# Interface substitutions in a minibinder against an Enterobacterales cytoplasmic protein

The target was a cytoplasmic protein from Enterobacterales, possibly a single domain of it. Its site comprised an acidic helix, the loop preceding it, and a second loop bearing adjacent phenylalanine and leucine side chains.

Target sequence: MDIFLMSIEKEIIDYIFEQHSPRKYYLFGSRPTITLDTELTEAGIDILWEDAEDTLDYYFKHWKVKLEGFDITRYFDPAFLGSPEPDPPLKPLYVWMLVESAKAGRWLYD

Starting binder, a helical minibinder of 84 residues: SSPAWNGIRYPINDLAKKRRGKPLTPADEKEKKELFKEAAEIIEAELAEEGKLSKKYLRFIERVLKSTGDKEIKRKLEEVLKNN

Predicted complex (target, then binder):
């Protein structure tokens, strides 16, 4: 049984990797390596709002992570052209935060 | 999501980040209009080919409609929603 089980860490890393097509800057479809230290937000791989919604919705459902006050707008700006600057500033979202919350069964961060 | 669709979404998002909390310059308004026009064409083609738009397209259309003052772009996208 244990020989073939994926770790939650590997499963989440693989899911994030599978969900990203080649980045807009890669001419030949190369995709960045995904690790625990990968930032999903603006300064990292910069997942777009609509994709972030879908990615996080699947994440909470699939790994059965209780929301516990999770607010996607702390990490991703839903704003479009003409919107005010976020206040407070957006926080980075890292893969390890997803992994640790999945291990805990609930969202651990603010 | 097609390469053309993502190829239009990233420049629009880059422009939004660049001008967060600030009025658009005339050059940015021109770029916005051109990007939204191309986005509307891609969306119309997708609807025609697939017969139905996914929720991602619908959410994006709603954001464009809230952002654009261009009557032709509004008309095209509102017709797309009506036909979906």
């Amino acid at each position: 049984m244990d020989i073939f089980l994926m770790s939650i860490e590997k499963e989440i890393i693989d899911y994030i990797f599978e969900q990203h097509s080649p980045r807009k800057y890669y001419l030949f479809g190369s995709r960045p390596t995904i690790t625990l230290d990968t930032e999903l937000t603006e300064a990292g791989i910069d997942i777009l709002w609509e994709d972030a919604e879908d990615t996080l919705d699947y994440y909470f459902k699939h790994w059965k992570v209780k929301l516990e006050g999770f607010d996607i707008t702390r990490y991703f700006d839903p704003a479009f052209l003409g919107s005010p600057e976020p206040d407070p500033p957006l926080k980075p979202l890292y893969v390890w935060m997803l992994v640790e919350s999945a291990k805990a069964g609930r969202w651990l961060y603010d | 999501s097609s390469p053309a669709w993502n190829g239009i979404r990233y420049p629009i998002n880059d422009l939004a980040k660049k001008r967060r909390g600030k009025p658009l310059t005339p050059a940015d308004e021109k770029e916005k209009k051109e990007l939204f026009k191309e986005a509307a064409e891609i969306i119309e083609a997708e609807l025609a080919e697939e017969g139905k738009l996914s929720k991602k397209y619908l959410r994006f259309i709603e954001r464009v409609l809230k952002s654009t003052g261009d009557k032709e772009i509004k008309r095209k996208l509102e017709e797309v929603l009506k036909n979906n």

All structures and outcomes came from computed predictions of the interface, and no affinity was measured. Each mutant was built on and compared with the current lead, initially the starting binder. All substitutions were in the binder.

## The binder's first and third helices and their surroundings

Our model suggested that p.Ala16Trp with p.Phe60Tyr did not appreciably affect recognition of the target. Binder Ala16 had touched only target Leu81, whereas tryptophan also reached Asp77, Ala79 and Phe80 and hydrogen-bonded to the Phe80 backbone. Tyr60 kept the phenylalanine's contacts with target Glu50 and Phe80, while binder Arg59 lost its hydrogen bond to the Glu50 backbone. The added bulk brought no net benefit, and neither substitution was kept.

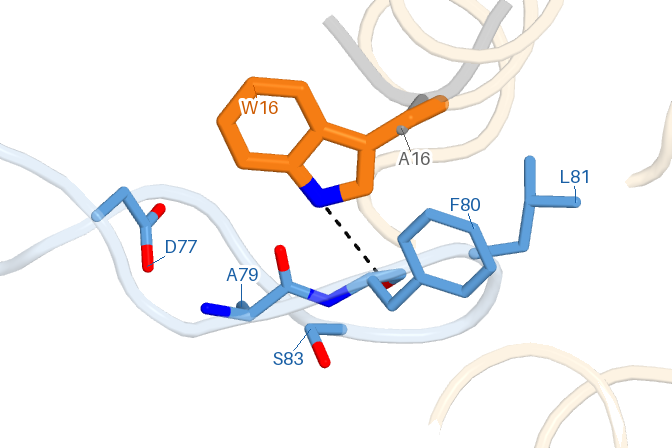
The p.Ala16Trp substitution, with the old side chain in gray, the new one in orange, and target Asp77, Ala79, Phe80, Leu81 and Ser83 in blue. Here and below, any dashes link polar atoms that lie close in one sampled model; only those that persist from model to model count as bonds in the text.

Modeled next was p.Phe60Met, which appeared to leave binding essentially unaffected. Methionine still lay against target Phe80 but no longer met Glu50, and binder Lys56 lost its salt bridges to target Asp51 and Asp54. An aromatic ring thus seemed dispensable at position 60. The current lead was unchanged.

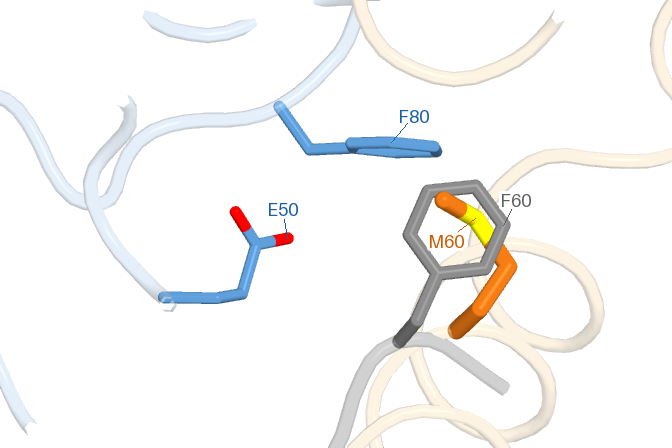
The p.Phe60Met substitution beside target Glu50 and Phe80.

The mutant combining p.Arg20Leu and p.Arg59Lys looked like a step backward in the prediction and was discarded. Binder Arg20, in a loop, had formed salt bridges with target Glu42 and Asp77, and Arg59, in the third helix, with Glu53 and Asp54. Lysine preserves the positive charge and leucine removes it, making position 20 the likelier cause, but the mutant could not be placed reliably and the effects were not separated.

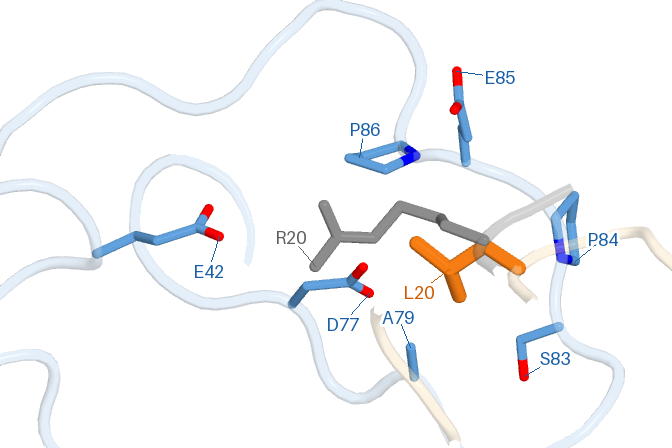
The p.Arg20Leu substitution with target Glu42, Asp77, Glu85 and Pro86.

The model indicated that p.Val64Ile made little difference to recognition. Both branched, nonpolar side chains rested on target Phe80, and the extra carbon found no new partner. Valine was retained.

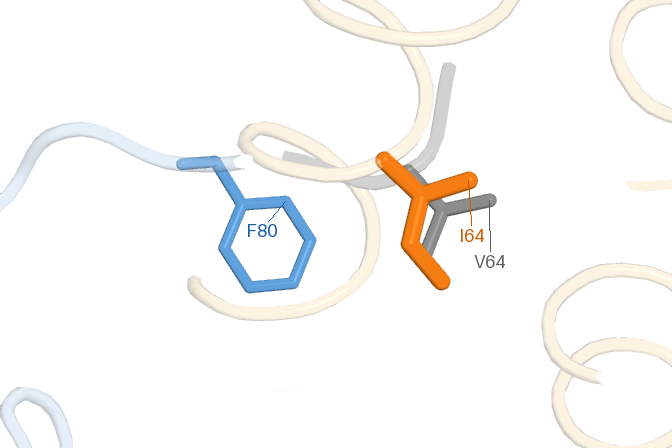
The p.Val64Ile substitution next to target Phe80.

When p.Lys17His was modeled, binding appeared about the same. In the binder's first helix, Lys17 had touched target Glu42 and formed a salt bridge with Asp46. Histidine hydrogen-bonded to Glu42, while binder Asn13 gained a hydrogen bond to Asp46, perhaps compensating for the lost ion pair. The substitution was not adopted.

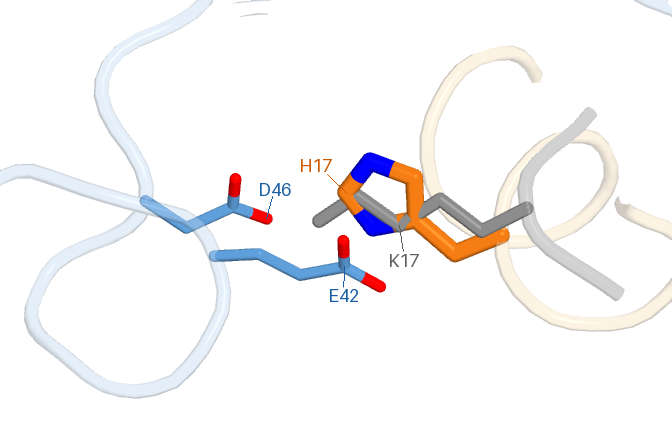
The p.Lys17His substitution with target Glu42 and Asp46.

The p.Lys17Tyr and p.Phe36Val mutant was predicted to be a large step backward and was dropped. It removed the charge that had paired with target Asp46 and, in the binder's second helix, the ring that had covered target Phe80 and Leu81. No dependable binding geometry emerged. Since histidine had been tolerated at position 17, either the bulk of tyrosine or the shorter reach of valine was a more plausible cause than charge loss alone.

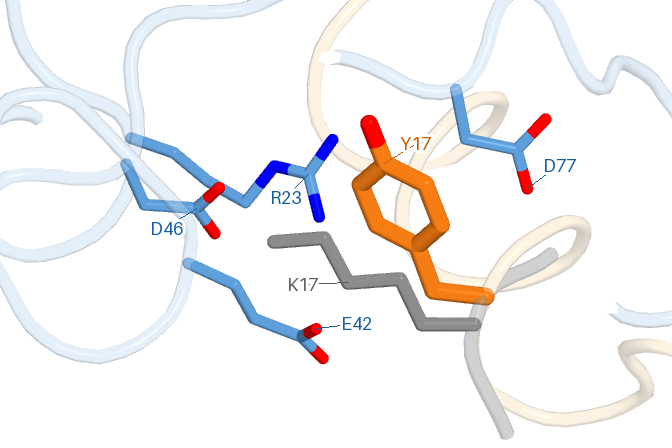
The p.Lys17Tyr substitution with target Arg23, Glu42, Asp46 and Asp77.

Our model suggested that p.Arg9Glu with p.Lys17Ser hindered recognition, and the pair was set aside. Binder Arg9 had lain against target Leu48 and formed salt bridges with Glu50 and Asp51. Glutamate would be expected to repel those carboxylates, and serine could not replace the ion pair between Lys17 and target Asp46. The mutant's placement was too uncertain to confirm either explanation.

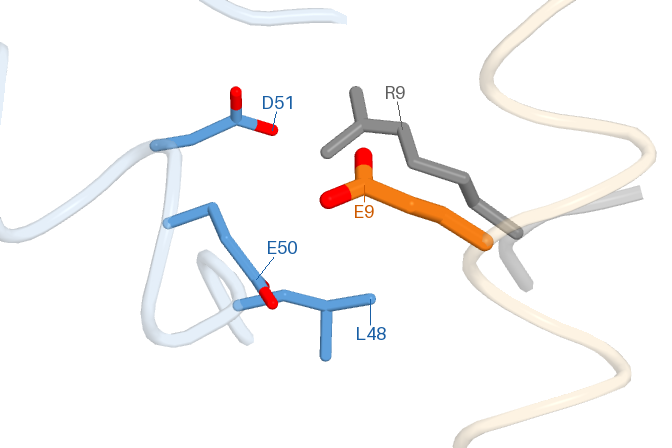
The p.Arg9Glu substitution with target Leu48, Glu50 and Asp51.

Modeled together, p.Ile12Lys and p.Arg20Ala appeared to impair binding severely and were not kept. The first put a charge where binder Ile12 had met the ring of target Phe80, and the second removed the side chain that paired with target Glu42 and Asp77. Either could have been costly, but no trustworthy arrangement of the complex was obtained.

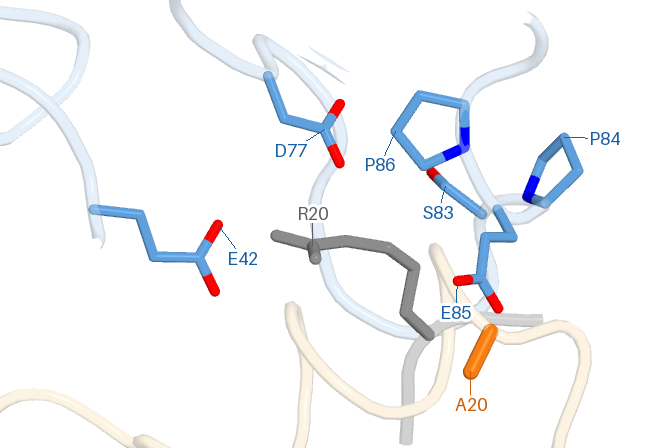
The p.Arg20Ala substitution, with the mutant laid onto the earlier design's pose, near target Glu42, Asp77, Glu85 and Pro86.

## The first helix opposite target Asp46, Leu48 and Asp51

The p.Asn13Arg and p.Arg75Lys mutant looked like an improvement in the prediction and became the current lead. Binder Asn13 had simply rested against target Leu48, whereas arginine kept that contact and added a salt bridge to Asp46. Binder Tyr10 gained a hydrogen bond to the Asp46 backbone, although Lys17 lost its salt bridge to Asp46 and Arg20 its bridge to target Glu42. Position 75, in the fourth helix, had no persistent target contact before or after. Arg13 was therefore the likelier contributor, but it was not tested alone.

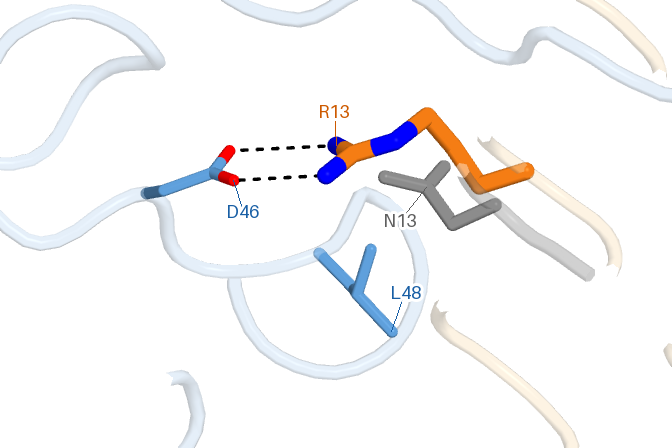
The p.Asn13Arg substitution with target Asp46 and Leu48.

The model indicated that p.Asn6Gln enhanced recognition, and it was added to the current lead. Asparagine had only grazed target Arg23 and Tyr26, and glutamine likewise only brushed Leu48 and Asp51, so these contacts did not explain the gain. Elsewhere, binder Ser1 acquired hydrogen bonds to target Asp51 as binder Arg9 and Lys56 lost their salt bridges to it, and binder Lys55 paired with target Glu53. The effect may have been indirect.

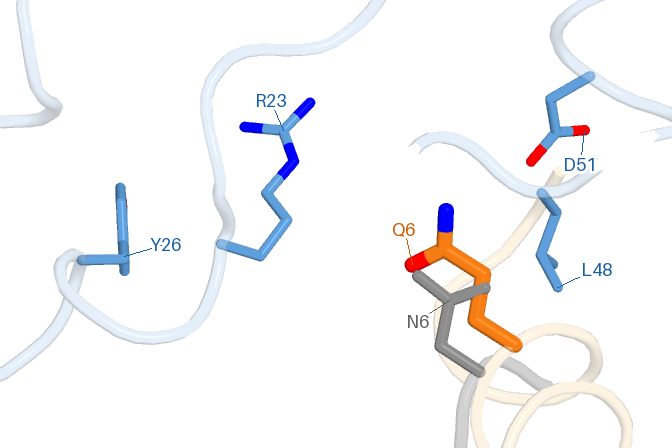
The p.Asn6Gln substitution with target Arg23, Tyr26, Leu48 and Asp51.

## The target loop from Asp77 to Pro86

Modeled on its own, p.Arg20Gly appeared to impair binding and was rejected. In the current lead, Arg20 formed a salt bridge with target Asp77, hydrogen-bonded to the Ser83 side chain and the Ser83 and Pro84 backbone, and lay along Pro84 and Glu85. Glycine sustained none of this. Binder Arg19 took over the pairing with Asp77, suggesting that a nearby charge could not replace the fuller grip of Arg20 on the loop.

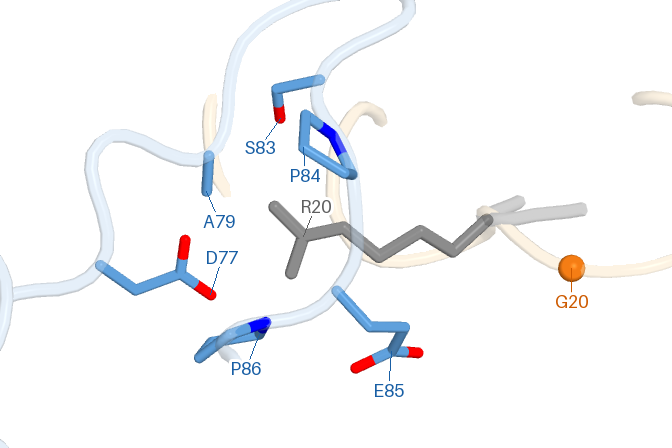
The p.Arg20Gly substitution with target Asp77, Ser83, Pro84 and Glu85.

The p.Leu15His mutant was computed to be a step backward, so leucine stayed. From the first helix, Leu15 had made a hydrophobic contact with target Leu81 that histidine did not maintain. Binder Ile12 also left target Phe80, and Ser1 lost its hydrogen bonds to target Asp51. A polar, flat imidazole was probably a poorer match for the aliphatic Leu81.

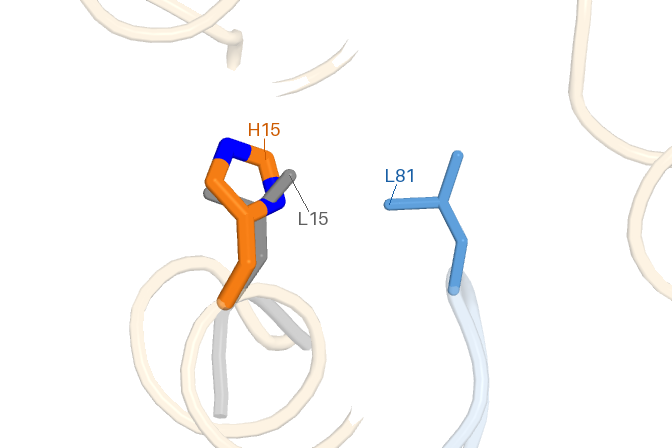
The p.Leu15His substitution beside target Leu81.

Our model suggested that p.Arg20Leu with p.Lys55Gln greatly hindered recognition, and neither was carried forward. Leu20 still lay against target Ser83, Pro84 and Glu85 but offered no salt bridge or hydrogen bond. In the binder's third helix, Lys55 had paired with target Glu53 and Asp57, whereas glutamine made no lasting contact. Removing positive charge opposite separate acidic patches plausibly explained the decline, although each substitution's share was unknown.

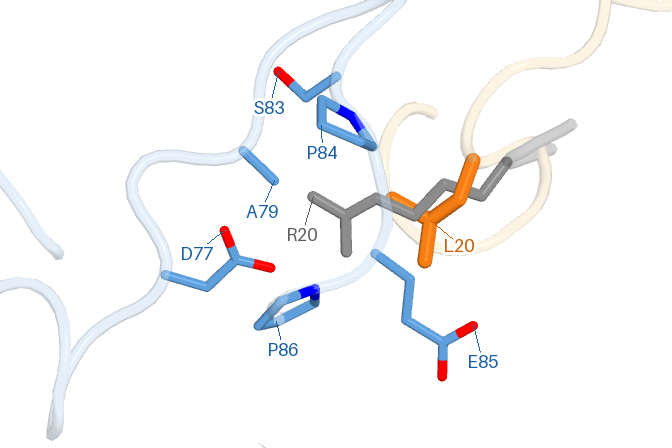
The p.Arg20Leu substitution with target Asp77, Ser83, Pro84 and Glu85.

When p.Arg63Phe and p.Ser67Ala were modeled in the third helix, binding appeared largely unaffected. Arg63 had touched target Phe80 and hydrogen-bonded to the Pro78 backbone, while phenylalanine met Phe80 and Leu81. Ala67 lacked the serine's marginal contact with those two residues. Binder Arg9 took up the bond to Pro78, but Phe36 lost touch with Phe80 and Leu81, so contacts seemed mostly redistributed. The current lead stood.

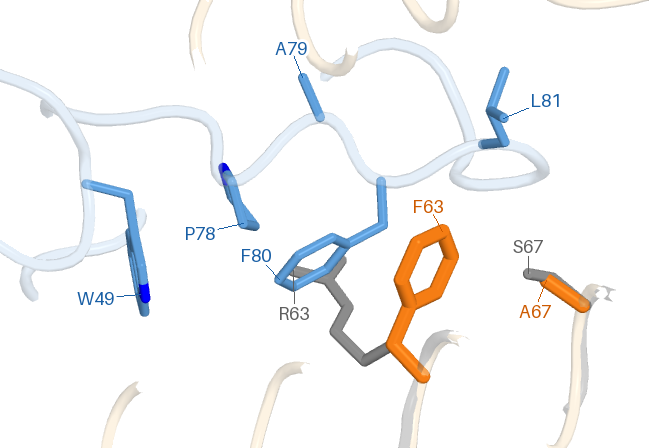
The p.Arg63Phe and p.Ser67Ala substitutions with target Trp49, Pro78, Ala79, Phe80 and Leu81.

## The binder's amino terminus and the surface facing target Phe80

The p.Ser1Phe mutant looked like a large step backward in the prediction and was discarded. Ser1 had hydrogen-bonded to target Asp51 through both backbone and side chain, whereas phenylalanine scarcely reached it. Binder Ile12 and Phe36 also lost contact with target Phe80. A bulky nonpolar group may have been poorly accommodated at this acidic edge.

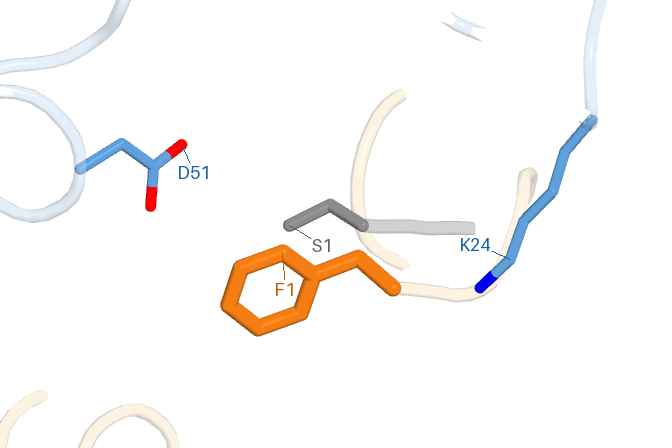
The p.Ser1Phe substitution, with the old binder laid onto the new pose, near target Lys24 and Asp51.

The model indicated that p.Ser1Arg with p.Val64Tyr left recognition about the same, and the pair was not adopted. Arg1 gave up the hydrogen bonds to target Asp51 and lay against Tyr25. Tyr64 kept the contact with target Phe80, touched Ala79 and hydrogen-bonded to its backbone. The binder shifted, with Ile12 and Leu15 leaving target Phe80 and Leu81, respectively. Those contacts and the bonds from Ser1 were apparently replaceable in this altered arrangement.

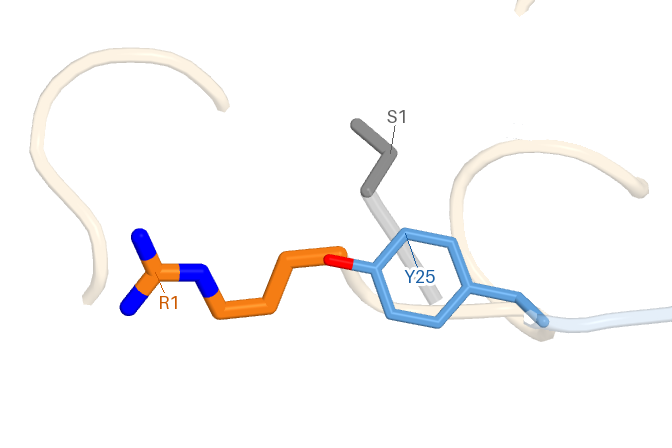
The p.Ser1Arg substitution, with the old binder laid onto the new pose, near target Tyr25.

Modeled next was p.Phe60Leu, which appeared to enhance binding and entered the current lead. Leucine met target Phe80, as phenylalanine had, so that contact alone did not explain the result. Binder Trp5 newly engaged target Leu48, Glu50 and Asp51, while Val64 left Phe80 and Ser1 lost its backbone hydrogen bond to Asp51. Methionine had been neutral in the starting binder, so leucine's compact, branched shape may have allowed a better fit, possibly only alongside the intervening substitutions.

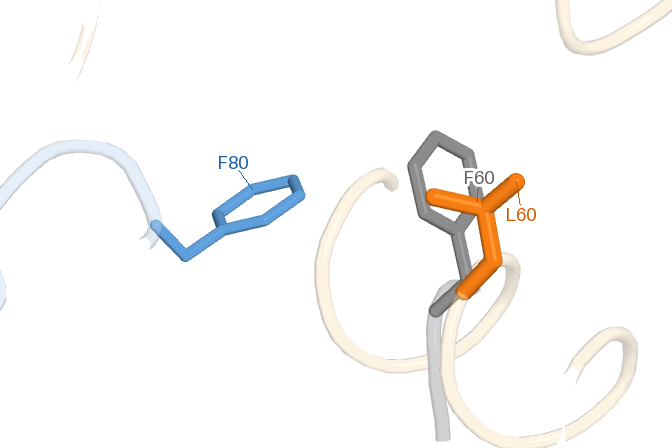
The p.Phe60Leu substitution next to target Phe80.

## The interface as a whole

The best design carried p.Asn6Gln, p.Asn13Arg, p.Phe60Leu and p.Arg75Lys. It was predicted to be far better than the starting binder, and its interface was modeled with confidence.

Final sequence: SSPAWQGIRYPIRDLAKKRRGKPLTPADEKEKKELFKEAAEIIEAELAEEGKLSKKYLRLIERVLKSTGDKEIKKKLEEVLKNN

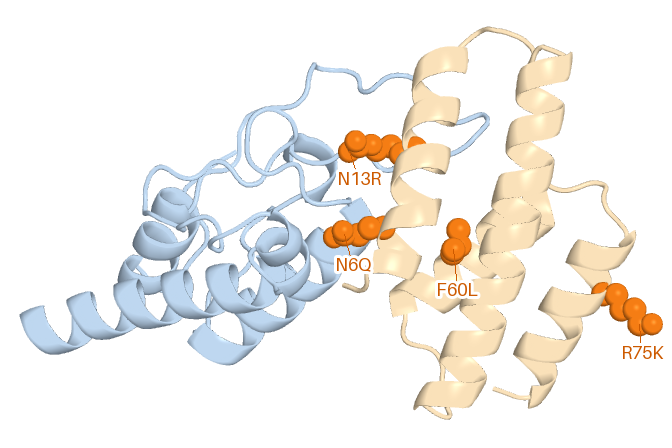
The final complex, with the target in pale blue, the binder in pale orange, and side chains that differ from the start as orange spheres.

The predictions favored a nonpolar surface around target Phe80 and Leu81, supplied by binder Ile12, Leu15, Ala16, Phe36 and Leu60. Leucine was preferred to histidine at position 15 and to phenylalanine at position 60. Mutants with larger side chains at 16 or 64, or an aromatic one at 63, offered no advantage.

Around this center, they favored long, basic side chains facing the target's acids: binder Arg9 at Glu50, Arg13 at Asp46, Arg20 at Asp77, and Lys55, Lys56 and Arg59 along the acidic helix. The evidence was most direct for Arg20, which also hydrogen-bonded to the target loop, whereas Lys17 could be exchanged for histidine. Near the amino terminus, glutamine was preferred to asparagine at position 6, and serine suited position 1.

The predictions argued against replacing Arg20, placing histidine at 15, or placing phenylalanine at 1. Less certainly, because each was tested only alongside another substitution, they also disfavored an acid at 9, a charge at 12, tyrosine or serine at 17, a smaller side chain at 36, and loss of the charge at 55.